Engineer: One isoleucine stands out on our target, an ERCC4 domain-containing protein from bacteria: side chains from three binder helices converge on it. The target sequence is MGNYTKAPDFYVIKDTREQEGYYFSAYGSCLGMVEQKLDTGDYAIQGLEDKCCIERKGCIEELAINLGKTKHAFLNEIERMKSFPHKFIILEFELSDLVNFPENSRIPEKNKAKLKITGKYMLKCLMEFQLYDDVHVLFCGNKRNGFLTVSSILKRINEMYTVGRKK

The starting design, a 68-residue minibinder, is MADEDDEFGSSSSRTWSELLRAAARAAGGDEREVLAVRSNQDASAVLRRLLRRLSGDQLFDLLQRVAD

Analyst: That is target I65, met by binder W16, L47, L62 and V66. Every structure and binding effect here is computed, so each is a plausible guess rather than a measurement.

Engineer: Does the binder's D6N variant hold on to the target more tightly?

Analyst: Seemingly not; its predicted grip stays similar. The substitution removes a negative charge from a loop, where neither side chain makes lasting contact with the target. The starting design remains the incumbent, the one to beat.

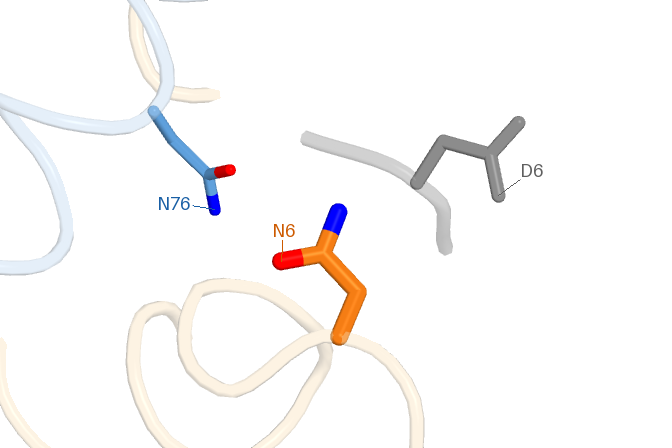
D6N near target N76, with the old binder overlaid on the new pose, the old side chain gray, the new one orange and the target blue. Only one of the repeated predictions is pictured each time, with dashes for its possible hydrogen bonds; a bond that most other predictions lack is treated as absent in the text.

Engineer: Does F60N weaken or strengthen binding?

Analyst: It weakens predicted binding. In helix 4, binder F60 lies against target I107, N111, K114 and L115. Asparagine reaches only the first two, and binder Q64 loses its hydrogen bond to the target's K114 backbone. A small polar amide probably cannot cover this largely nonpolar patch as a ring does.

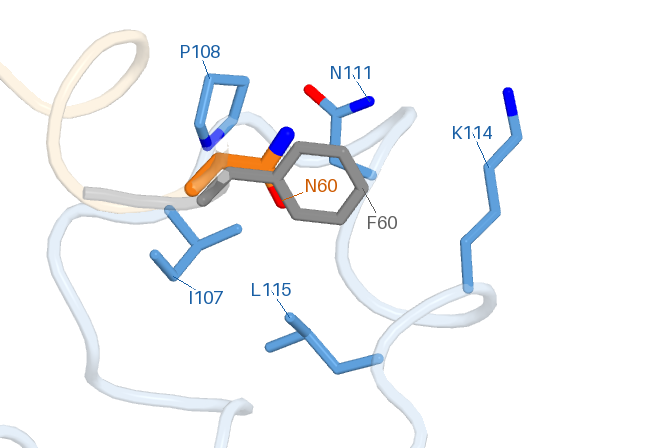
F60N with target I107, P108, N111, K114 and L115.

Engineer: L59A would impair recognition of the target. True?

Analyst: True, according to the prediction. Binder L59, also in helix 4, nestles against target E61, R106 and I107. Alanine only grazes them, so its methyl group likely leaves that space underfilled.

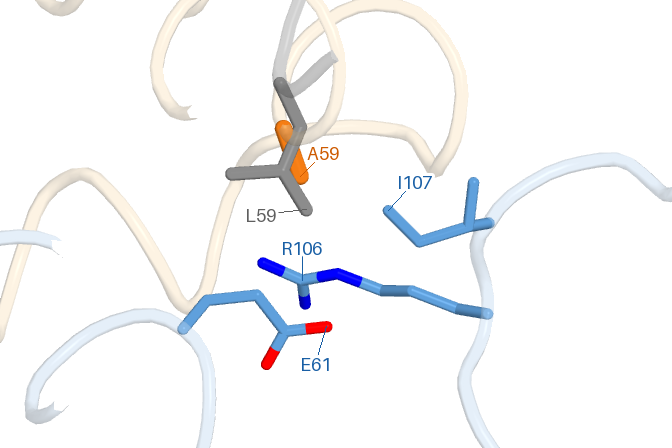
L59A with target E61, R106 and I107.

Engineer: Does R49L give a tighter hold?

Analyst: Seemingly not; the modelled grip loosens. Binder R49, in helix 3, rests on target Q19. Leucine keeps that contact, although binder R52 loses its hydrogen bond to the same glutamine. A purely nonpolar side chain may suit this polar spot poorly.

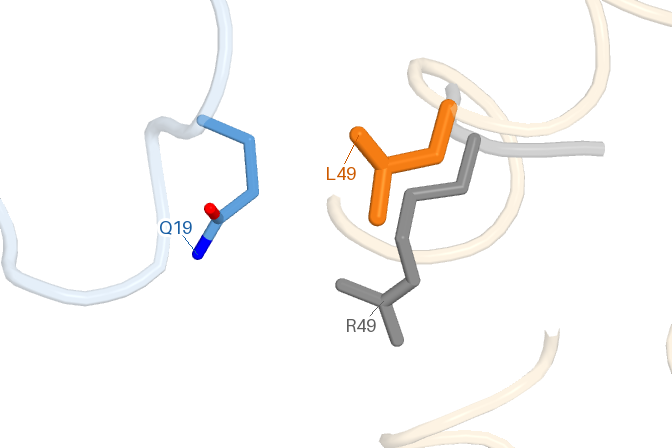
R49L with target Q19.

Engineer: Does R49D weaken or strengthen binding?

Analyst: It is predicted to weaken it. Aspartate has no stable target contact, and the same binder R52 hydrogen bond disappears. Both substitutions remove a positive charge, which may matter because target Q19 lies between the acidic E18 and E20.

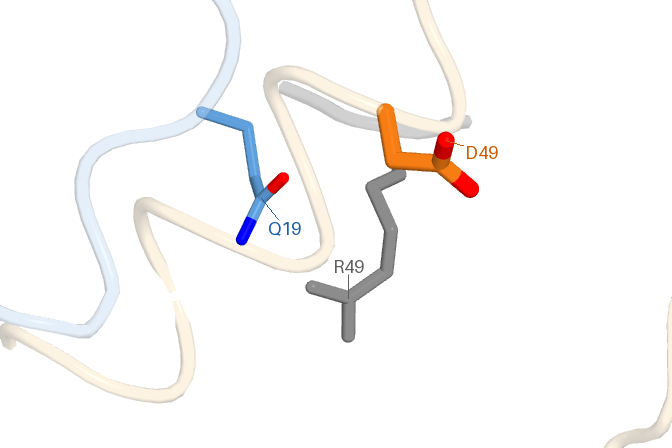
R49D with target Q19.

Engineer: Is it true that L54W would impair recognition?

Analyst: Yes, the predicted loss is large. Binder L54 sits in a loop and hydrogen-bonds through its backbone to target R106. With tryptophan, the binder cannot be placed reliably, so contacts offer no explanation. The bulky ring might disturb the turn between helices 3 and 4.

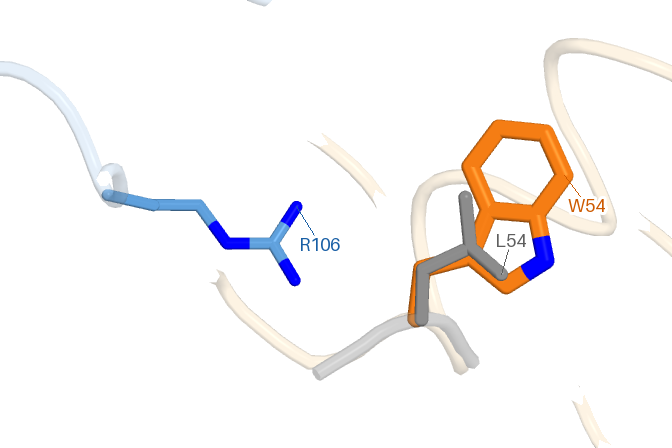
L54W with target R106.

Engineer: Does the V66T variant hold on more tightly?

Analyst: Apparently not; its computed grip is much the same. Binder V66, in helix 4, touches target I65 and shares a backbone-to-backbone hydrogen bond with target K69. Threonine, similarly sized and branched, preserves both, and its hydroxyl seems tolerated. Some polar contacts elsewhere lapse, including the one from binder R52 to target Q19, so that bond alone is unlikely to explain the results at binder position 49.

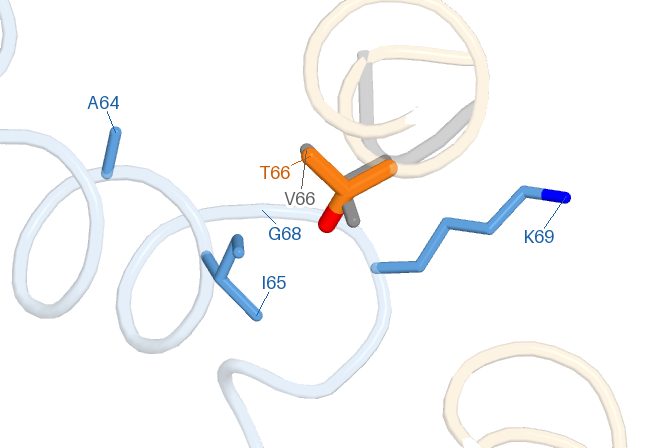
V66T with target A64, I65, G68 and K69.

Engineer: Is binding weaker or stronger with W16Y?

Analyst: Neither; predicted binding is steady. In helix 1, binder W16 leans on target I65 and T70, whereas tyrosine meets T70 and A73. One aromatic contact appears to make up for another.

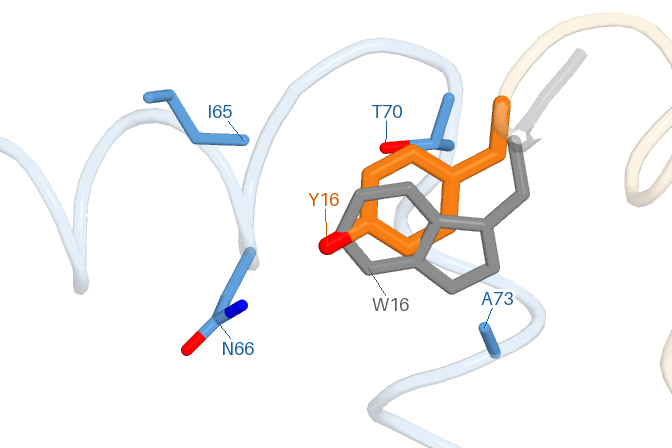
W16Y with target I65, N66, T70 and A73.

Engineer: V66A would impair recognition. True?

Analyst: Not true; recognition is predicted to improve, and this variant becomes the incumbent. Alanine retains the contact with target I65 and the backbone bond to target K69. Binder S12 leaves target H72, but binder L63 now reaches target E61, I65 and I107. Since valine-sized threonine brings no gain, a smaller side chain may let helix 4 settle more snugly.

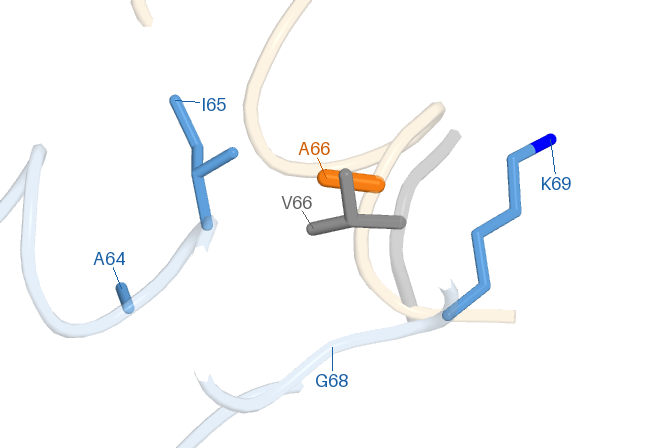
V66A with target A64, I65, G68 and K69.

Engineer: Added to that incumbent, does L59H tighten the hold?

Analyst: Seemingly not; the modelled grip loosens sharply. Histidine touches target E61 and hydrogen-bonds to it, but gives up leucine's contacts with target R106 and I107. Binder L63 also parts from target I65 and I107, and binder L51 loses its backbone bond to target R106. Taken with the alanine result, this suggests the position needs nonpolar bulk that one hydrogen bond cannot replace.

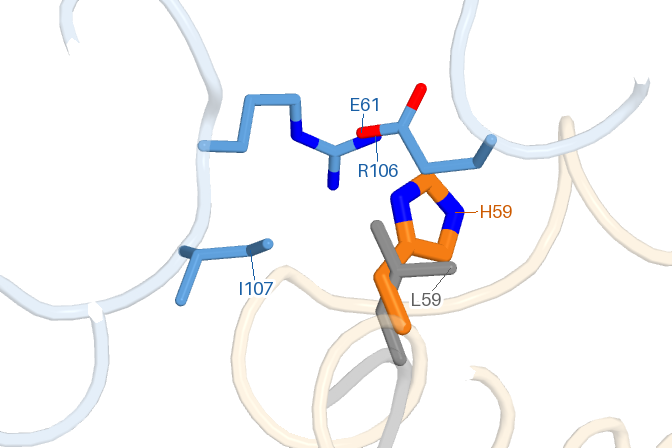
L59H with target E61, R106 and I107.

Engineer: Does S44N weaken or strengthen binding?

Analyst: It strengthens predicted binding. Binder S44, in helix 3, has no consistent target partner, while asparagine hydrogen-bonds to target N66. The longer amide side chain probably spans a gap that serine cannot, and the other contacts stay in place. The incumbent now carries S44N/V66A.

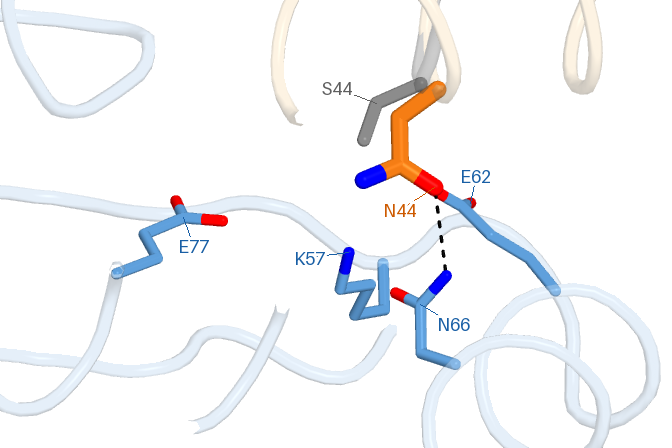
S44N with target K57, E62, N66 and E77.

Engineer: Would F60Y impair recognition?

Analyst: No, recognition is expected to stay steady. Tyrosine covers target I107, N111, K114 and L115 just as phenylalanine does. Given the loss with asparagine, the ring seems to be what counts, with the hydroxyl adding little. The incumbent keeps F60.

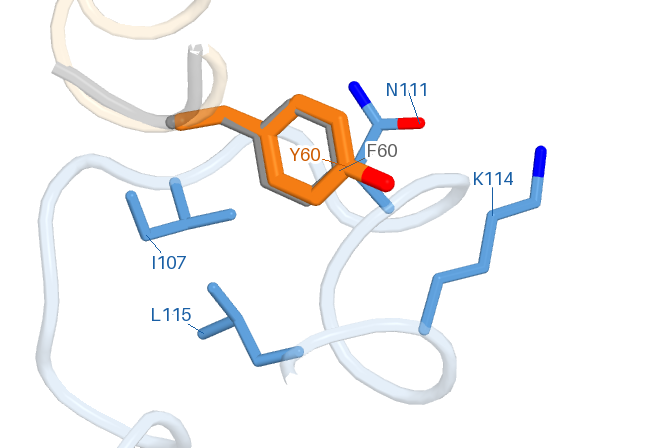
F60Y with target I107, N111, K114 and L115.

Engineer: Does the M1V variant hold on more tightly?

Analyst: Seemingly not; its predicted grip stays similar. Neither methionine nor valine engages the target steadily from the binder's N-terminal loop, and the substitution is not kept.

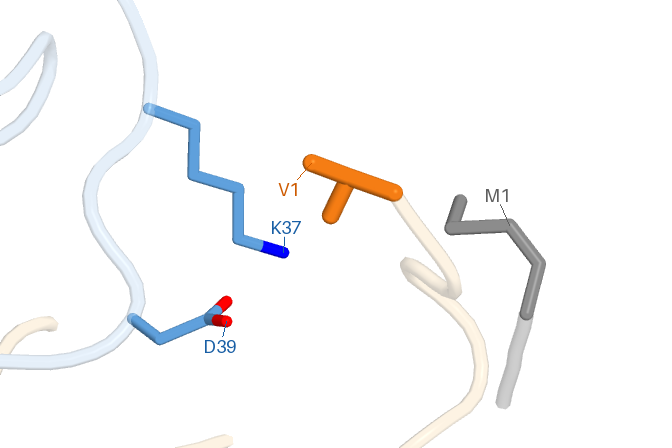
M1V near target K37 and D39, with the old binder overlaid on the new pose.

Engineer: Does A45R weaken or strengthen binding?

Analyst: It weakens it in the model. Binder A45, in helix 3, sits against target R17. Arginine keeps that contact and adds salt bridges to target D15 and D42, plus a hydrogen bond to the target's G41 backbone. Those gains do not explain the decline. Perhaps confining a long charged side chain and stripping away its water costs more than the new bonds repay.

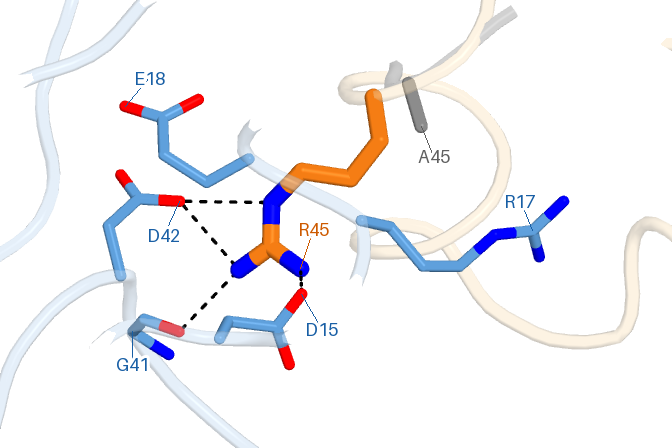
A45R with target D15, R17, E18, G41 and D42.

Engineer: S55D would impair recognition. True?

Analyst: Not true; computed recognition stays steady, and the incumbent stands. In this binder loop, serine and aspartate both only brush target R106, so the opposite charges form no salt bridge. Binder R48 loses its bridges to target D42 and E55, with no evident net cost.

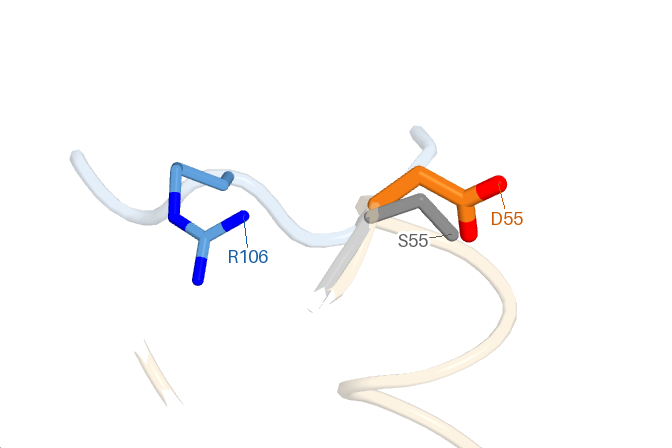
S55D with target R106.

Engineer: Does S55T give a tighter hold?

Analyst: Apparently not; the expected grip is about the same. Threonine adds a methyl group but, like serine, scarcely reaches target R106. Serine stays.

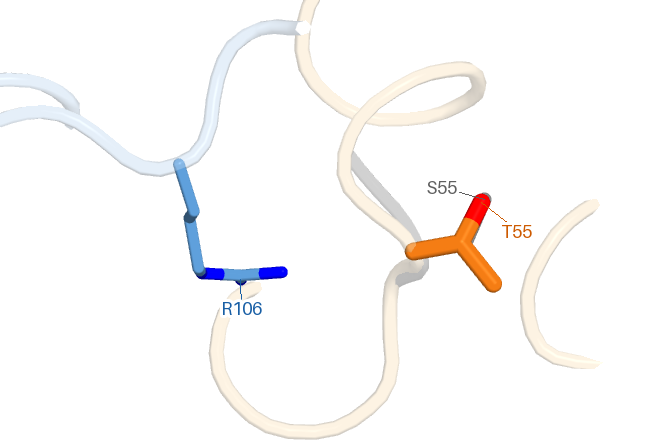
S55T with target R106.

Engineer: Which design comes out best overall?

Analyst: The S44N/V66A variant, which is predicted to bind far better than the starting design and has a confidently modelled interface. Its sequence is MADEDDEFGSSSSRTWSELLRAAARAAGGDEREVLAVRSNQDANAVLRRLLRRLSGDQLFDLLQRAAD

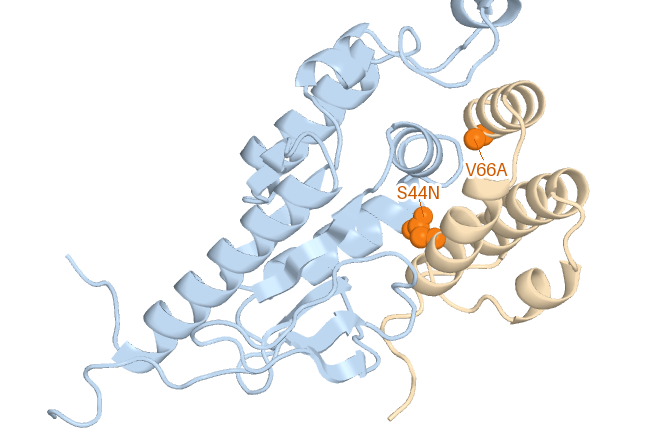
The final complex, with the target pale blue, the binder pale orange and the S44N/V66A side chains as orange spheres.

Engineer: So what does this target want from a binder?

Analyst: The predictions favor a nonpolar face on binder helix 4 covering target I65, I107 and L115. That means leucine at binder position 59, an aromatic ring at 60 and a small alanine at 66, alongside L62 and L63. In helix 1, either tryptophan or tyrosine serves at 16.

On binder helix 3, they favor a more polar match: asparagine at 44 to reach target N66, alanine over arginine at 45, and arginine at 49. Binder R48 and R52 pair with target acids, and binder D42 with target R17, though no substitution tests those positions directly.

They disfavor a small or polar residue at binder position 59, losing the ring at 60, leucine or aspartate at 49, and tryptophan at 54. The substitutions at 1, 6 and 55, which have little or no contact with the target, make little predicted difference.